The target is a DUF4440 domain-containing protein from Micrococcales.

Target sequence: MKYGRDEIEWEELRAAARRCLIELAEDQVITDYSSLNRRLVDDTGFAPFDFNLDRDRAAIGALLGEISRESYADCGVMLSVLVTHRGGTDEGAGFYRLATDLGALPARPSPAQKDTFMSDQVMRSWDLYRRR

Starting minibinder: MKEEARELLEELEELHSYAKNTDDMEEVDRRLSRFLKKALKLVRRIGNEKGKEAAEGVEFGQRIQRSYKGNRDVYLIILKIARRILKEML

The two are predicted to dock like this:
Amino acid sequence: MKYGRDEIEWEELRAAARRCLIELAEDQVITDYSSLNRRLVDDTGFAPFDFNLDRDRAAIGALLGEISRESYADCGVMLSVLVTHRGGTDEGAGFYRLATDLGALPARPSPAQKDTFMSDQVMRSWDLYRRR
Amino acid sequence: MKEEARELLEELEELHSYAKNTDDMEEVDRRLSRFLKKALKLVRRIGNEKGKEAAEGVEFGQRIQRSYKGNRDVYLIILKIARRILKEML
């Protein structure tokens, strides 16, 4: 049970989210949390995340974090970089914390280091899945 | 310097809105190039380590602009970086 969802539902949501992020990389675009949430409902039929709830904000962060741990280990790319908060202001503290945990970003990174890392990860994600 | 940074931030927000709403990425590219030249000139006048870091950030934006011509999301990323740089001057 993860964040009120059973293990089978969680794994199906994670697989659907991963497919969506790969499609975004192939198309060289970025999405936001609301658009991803709608896509997950459309693809899986499971209940949407309710971003008014602390549990559900933590849940989608954990889901994306699992995808990025796997993709970083496999390819050196954090696929969750392709999902931004509405308004386009930031990837969120959780993204950069995970990056430091993975050793991809120094501890206590400067704002400039965060900007460079985020843009590099976006472009590396796009390059990794570029249609040839 | 703060007044010039505020003026450039106004120009940035107009360009950001234009870039989000237009299909003409060539015009976005031209406006972004003009904007980044102004921003670079401004930050180079700071004359200390913060000014150097700001200039490197603007120059990074110019490099990725050239590498990803026509990509709306790249242009929006560059504007996000420039916004942070200019806001730190206030």
């Amino acid at each position: 049970m993860k964040y009120g969802r059973d293990e089978i539902e969680w794994e199906e949501l994670r697989a659907a989210a991963r497919r969506c992020l790969i499609e975004l990389a192939e198309d060289q675009v970025i999405t936001d949390y609301s658009s991803l949430n709608r896509r997950l409902v459309d693809d899986t039929g499971f209940a949407p995340f309710d971003f008014n709830l602390d549990r559900d904000r933590a849940a989608i962060g954990a889901l994306l974090g699992e995808i990025s741990r796997e993709s970083y280990a496999d390819c050196g790319v954090m696929l969750s970089v392709l999902v931004t908060h509405r308004g386009g202001t930031d990837e969120g503290a959780g993204f950069y914390r995970l990056a430091t945990d993975l050793g991809a970003l120094p501890a206590r990174p400067s704002p400039a280091q965060k900007d460079t890392f985020m843009s590099d990860q976006v472009m590396r994600s796009w390059d990794l899945y570029r249609r040839r | 310097m703060k007044e010039e940074a505020r003026e450039l931030l106004e120009e940035l927000e107009e360009l950001h809105s234009y870039a989000k709403n237009t299909d003409d990425m060539e015009e976005v590219d031209r406006r972004l190039s003009r904007f980044l030249k102004k921003a670079l000139k401004l930050v180079r006048r700071i004359g200390n380590e913060k000014g150097k870091e700001a200039a490197e950030g603007v120059e990074f934006g110019q490099r990725i602009q050239r590498s990803y011509k026509g990509n709306r999301d790249v242009y929006l990323i560059i504007l996000k970086i420039a916004r942070r740089i200019l806001k730190e001057m206030l």

Every structure and outcome here comes from computational prediction, and binding has not been measured.

## Asparagine at 81

What happens when the binder takes the edit I to N at position 81, in helix 4? This candidate is expected to reduce affinity, so the starting design remains the running best. I81 rests against the target's D115, whereas N81 hydrogen bonds to the backbone of target residues Q28 and I30 and touches V29. These new bonds belong to a different binding orientation, and apparently do not make up for leaving the original one.

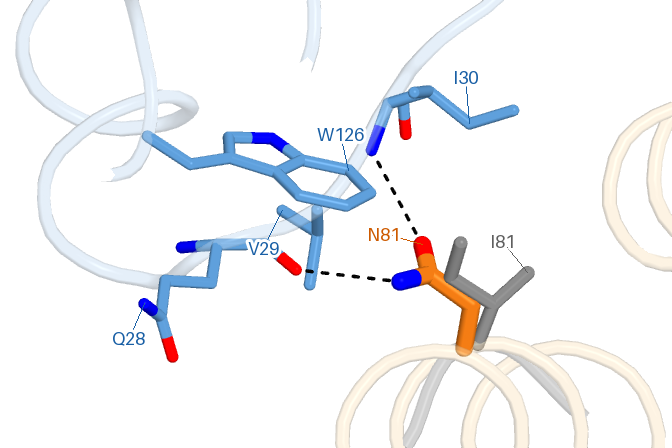
I to N at position 81 near target Q28, V29, I30 and W126, with the old binder overlaid on the new pose, the old side chain gray, the new one orange and the target's residues blue. These views use one predicted model apiece and draw its polar contacts as dashes; the text follows the consensus of the predictions, so the two can differ.

## Serine at 81

How about a smaller polar residue, with I to S at position 81? Affinity is expected to fall sharply, and the edit is dropped. Where isoleucine lay against the target's D115, there is now no reliable placement of the binder to inspect. With both polar replacements faring poorly, the position seems to need hydrophobic bulk.

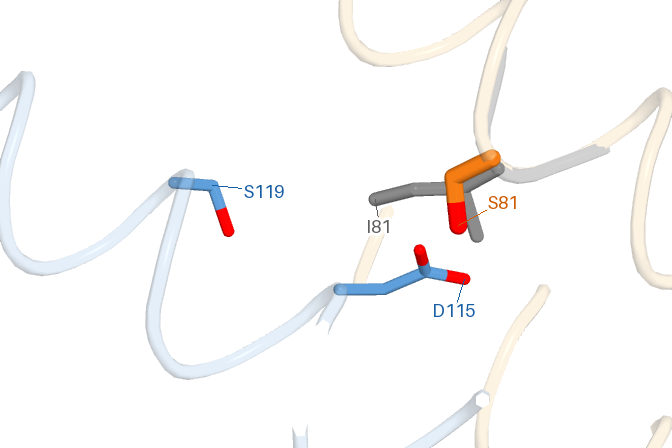
I to S at position 81, overlaid on the earlier pose beside target D115 and S119.

## Glutamate at 57

What follows from G to E at position 57, in helix 3? The edit is expected to reduce affinity greatly and is set aside. G57 has no consistent contact with the target, and the candidate's binding position is uncertain. One possibility is that glutamate adds both bulk and negative charge too close to the target's acidic D115.

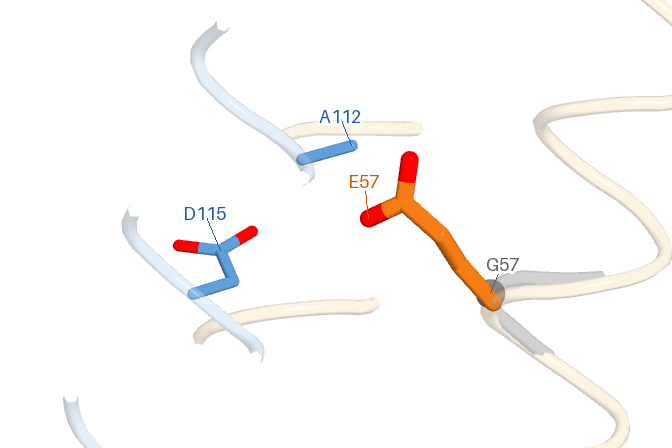
G to E at position 57, overlaid on the earlier pose beside target A112 and D115.

## Arginine at 53

Suppose a charge on helix 3 is reversed, with E to R at position 53? A large reduction in affinity is expected, leaving the running best unchanged. E53 only grazes the target's S110, yet with arginine the binder cannot be placed with confidence. So light a contact does not explain so large an effect.

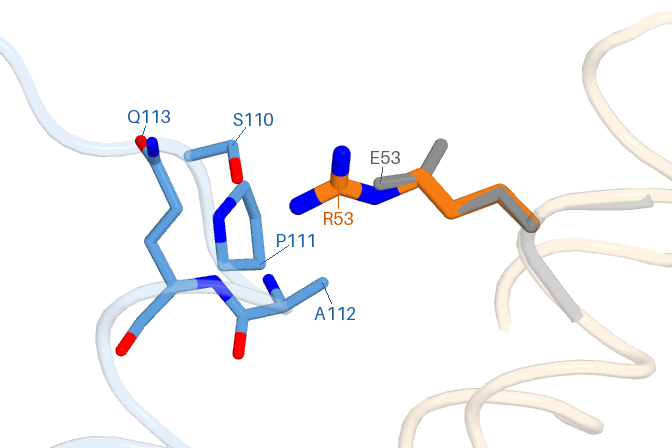
E to R at position 53, overlaid on the earlier pose beside target S110, P111, A112 and Q113.

## Histidine at 53, valine at 64

What do E to H at position 53 and I to V at position 64 do together on helix 3? The pair is expected to reduce affinity, and neither edit is kept. Beforehand, E53 brushes the target's S110 and I64 leans on its M123; afterward, the arrangement is too uncertain to read. The shorter valine may reach that methionine less well, but the two effects cannot be separated.

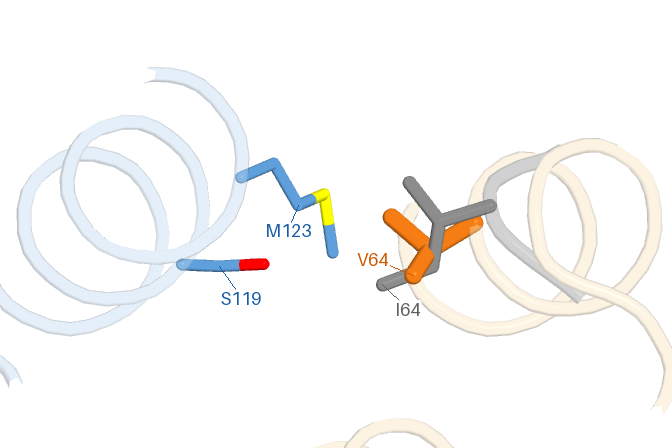
I to V at position 64, with target S119 and M123.

## Lysine at 60

How does the binder respond when an aromatic ring on helix 3 gives way to a charge, F to K at position 60? This is expected to enhance affinity greatly, and the candidate becomes the running best. F60 lies against the target's T116 and S119, while K60 forms a salt bridge with its D120. A flexible, positive side chain probably suits this polar, acidic patch better than a hydrophobic ring. The predicted gain comes even though the binder's V74 loses contact with the target's M123.

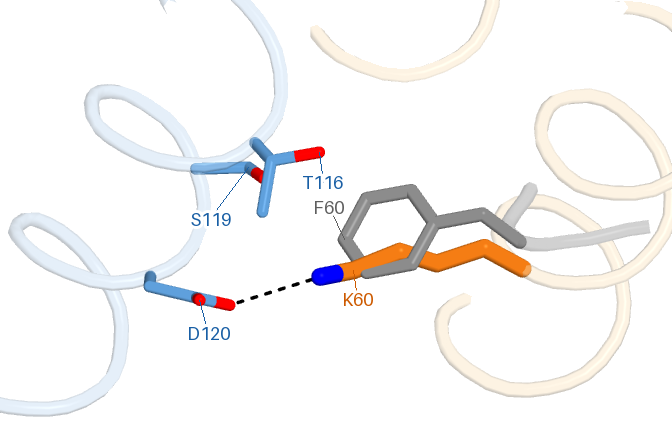
F to K at position 60, with target T116, S119 and D120.

## Isoleucine at 15, alanine at 65

With K60 in the binder, what comes of L to I at position 15, in helix 1, and Q to A at position 65, in helix 3? Together they are expected to enhance affinity, and both join the running best. Neither position touches the target consistently, before or after, so the contacts offer no explanation. An effect on the binder's own fold is conceivable, but neither edit can be credited alone.

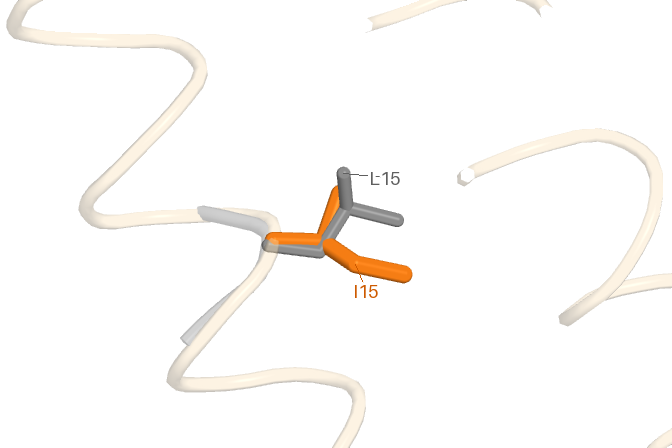
L to I at position 15, with no target residue near enough to draw.

## Glutamate at 67

What does S to E at position 67 do at the end of helix 3? Expected affinity stays about the same, and the running best keeps its serine. Neither side chain engages the target steadily. Elsewhere the binder's K80 loses contact with the target's M118, at no evident cost.

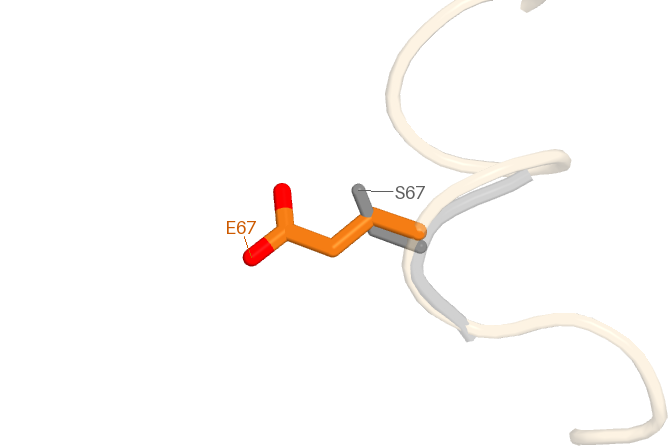
S to E at position 67, with no target residue close enough to appear.

## Valine at 77

What is the effect of removing one carbon in helix 4, with I to V at position 77? Reduced affinity is expected, so isoleucine stays. I77 reaches the target's I30, M118 and V122, but valine retains only M118. The binder's I81 picks up a contact with that same methionine, while its K80 loses a salt bridge to the target's D115. The likely reading is that this hydrophobic patch needs the longer side chain to fill it.

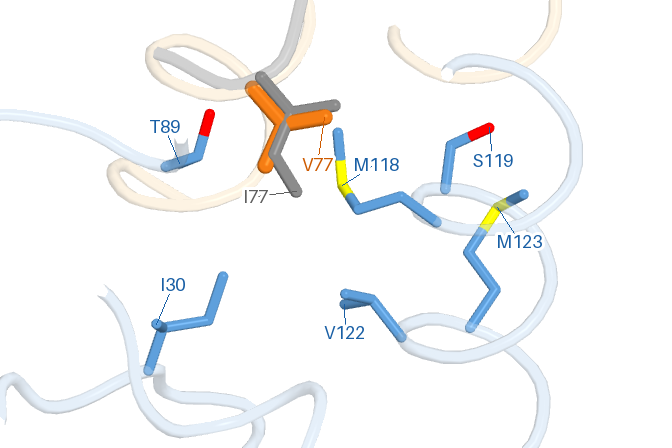
I to V at position 77, with target residues including I30, M118 and V122.

## Lysine at 68, leucine at 84

Where do Y to K at position 68, in a loop, and R to L at position 84, in helix 4, take the design? They are expected to reduce affinity severely, and both are discarded. In the running best, Y68 covers the target's M123 and W126, and R84 lies along its P111, A112 and D115, forming a salt bridge with the last. The candidate has no dependable docked structure. Losing either the ring or the charge pair could be responsible.

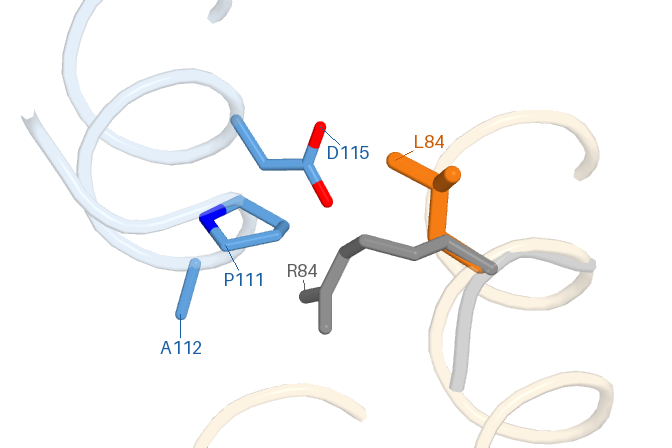
R to L at position 84, overlaid on the earlier pose beside target P111, A112 and D115.

## Glycine at 84

And R to G at position 84, on its own? Expected affinity again drops steeply, so arginine is retained. The model cannot settle where this candidate sits. Glycine has no side chain to pair with the target's D115 or cover its P111 and A112, and it also tends to loosen helices, so both effects may contribute.

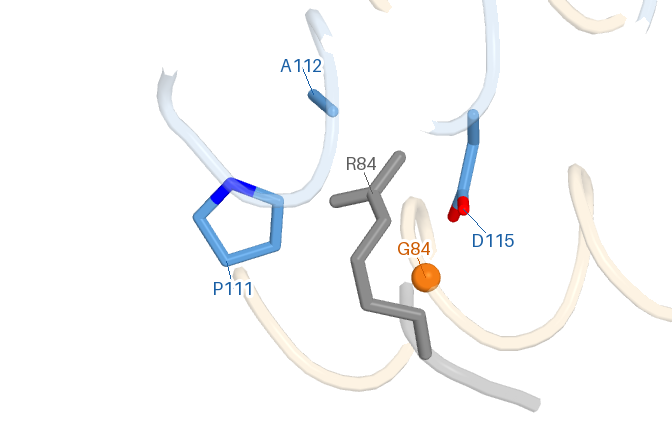
R to G at position 84, with target P111, A112 and D115.

## Tryptophan at 68 and 73

What if two large rings arrive at once, Y to W at position 68 and D to W at position 73, in helix 4? The combination is expected to reduce affinity greatly and is not carried forward. The binder shifts on the target: residue 68 leaves the target's M123 and W126 for its I30, T31, D32 and R86. Residue 73 gives up a hydrogen bond to the backbone of target I30 and meets target T84, T89, D90 and E91 instead.

The binder's E53, I77 and K80 also lose their respective contacts with target A112, I30 and T89. The added bulk may not fit the original arrangement, though neither edit is isolated.

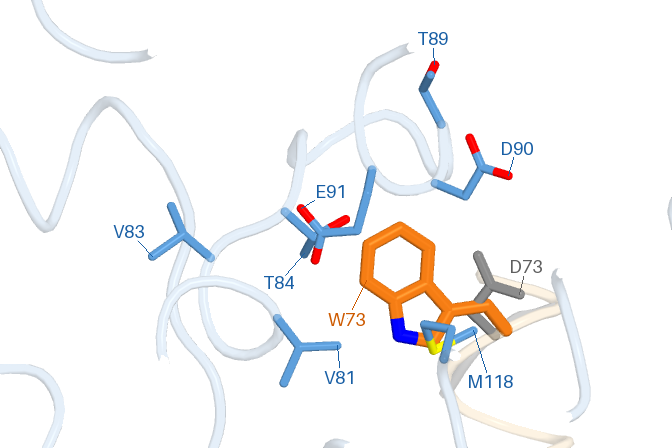
D to W at position 73, with the old binder overlaid on the new pose and target residues including T84, T89, D90 and E91.

## Valine at 68

How does the single edit Y to V at position 68 fare? It is expected to reduce affinity by a wide margin, and tyrosine stays. No trustworthy binding geometry emerges, but valine is probably too short to span the target's M123 and W126 as the ring does. Hydrophobic character alone appears insufficient here.

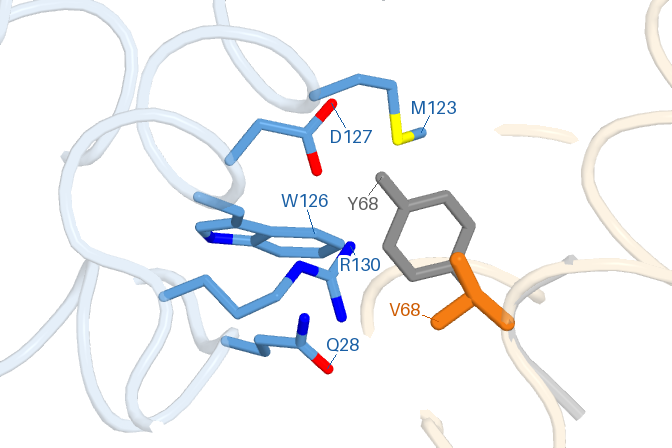
Y to V at position 68, overlaid on the earlier pose beside target Q28, M123, W126, D127 and R130.

## Lysine at 47

What does a binder loop make of G to K at position 47? Affinity is expected to be essentially unchanged, and the edit is not adopted. Neither residue has a lasting contact with the target, which fits a position away from the interface.

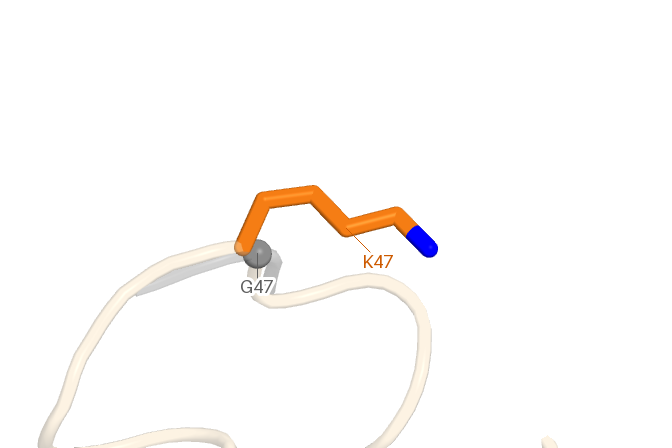
G to K at position 47, with no target residue within drawing range.

## Alanine at 74

What results from trimming a side chain on helix 4, V to A at position 74? The edit is expected to enhance affinity and enters the running best. Valine and alanine both touch the target's W126, so the contacts alone do not account for the difference. Alanine favors helices more than valine does, and it may also sit more comfortably against the large ring.

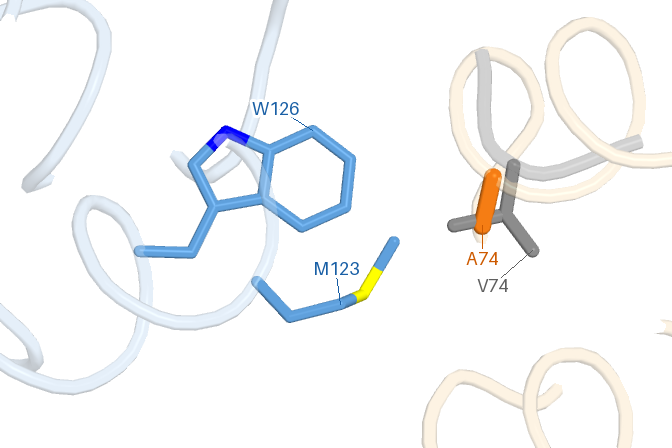
V to A at position 74, with target M123 and W126.

## Arginine at 60

How does one positive residue compare with another, in K to R at position 60? Little change in affinity is expected, so lysine remains. Both form a salt bridge with the target's D120, and arginine adds a hydrogen bond to its S119. The shared charge seems to be what matters, with the extra bond bringing no clear benefit.

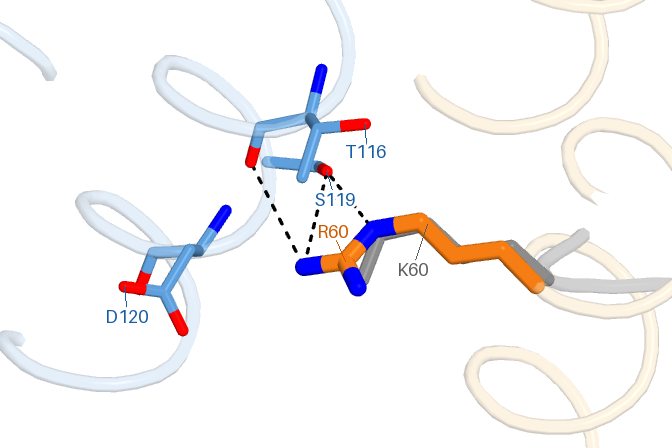
K to R at position 60, with target T116, S119 and D120.

## What the target wants

The best design overall: MKEEARELLEELEEIHSYAKNTDDMEEVDRRLSRFLKKALKLVRRIGNEKGKEAAEGVEKGQRIARSYKGNRDAYLIILKIARRILKEML

It carries L to I at position 15, F to K at position 60, Q to A at position 65 and V to A at position 74. Together these edits are expected to enhance affinity greatly over the start, and the interface is predicted with confidence.

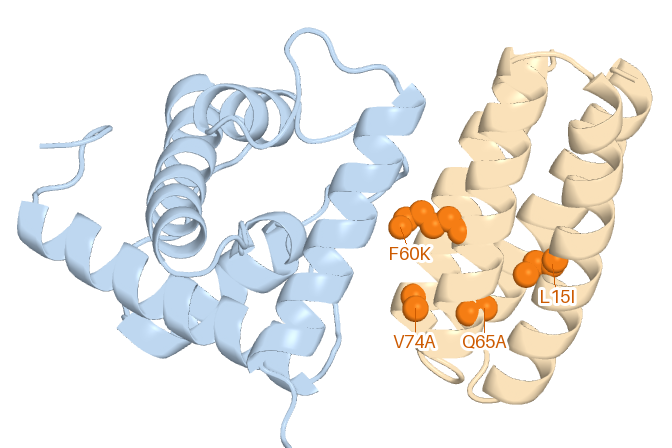
The whole final complex, with the target pale blue, the binder pale orange and the side chains that differ from the start as orange spheres.

The predictions favor positive side chains opposite two of the target's aspartates: lysine or arginine at binder position 60 for D120, and arginine at 84 for D115. They also favor hydrophobic bulk, with isoleucine at 77 against the target's I30, M118 and V122, and isoleucine at 81. Isoleucine at 64 meets the target's M123, though it is never varied alone.

Around the target's W126, the preferred binder has a small alanine at 74 and an aromatic tyrosine at 68, which also hydrogen bonds to target D127. The binder's short polar N71 and D73 bond to the target backbone at Q28 and I30 respectively, although their separate contributions are untested.

The predictions argue against polar residues at 81, shorter side chains at 68, 77 or 84, glutamate at 57, arginine at 53, and paired tryptophans at 68 and 73. They favor keeping the existing binding orientation over gaining new contacts that come with a displaced binder.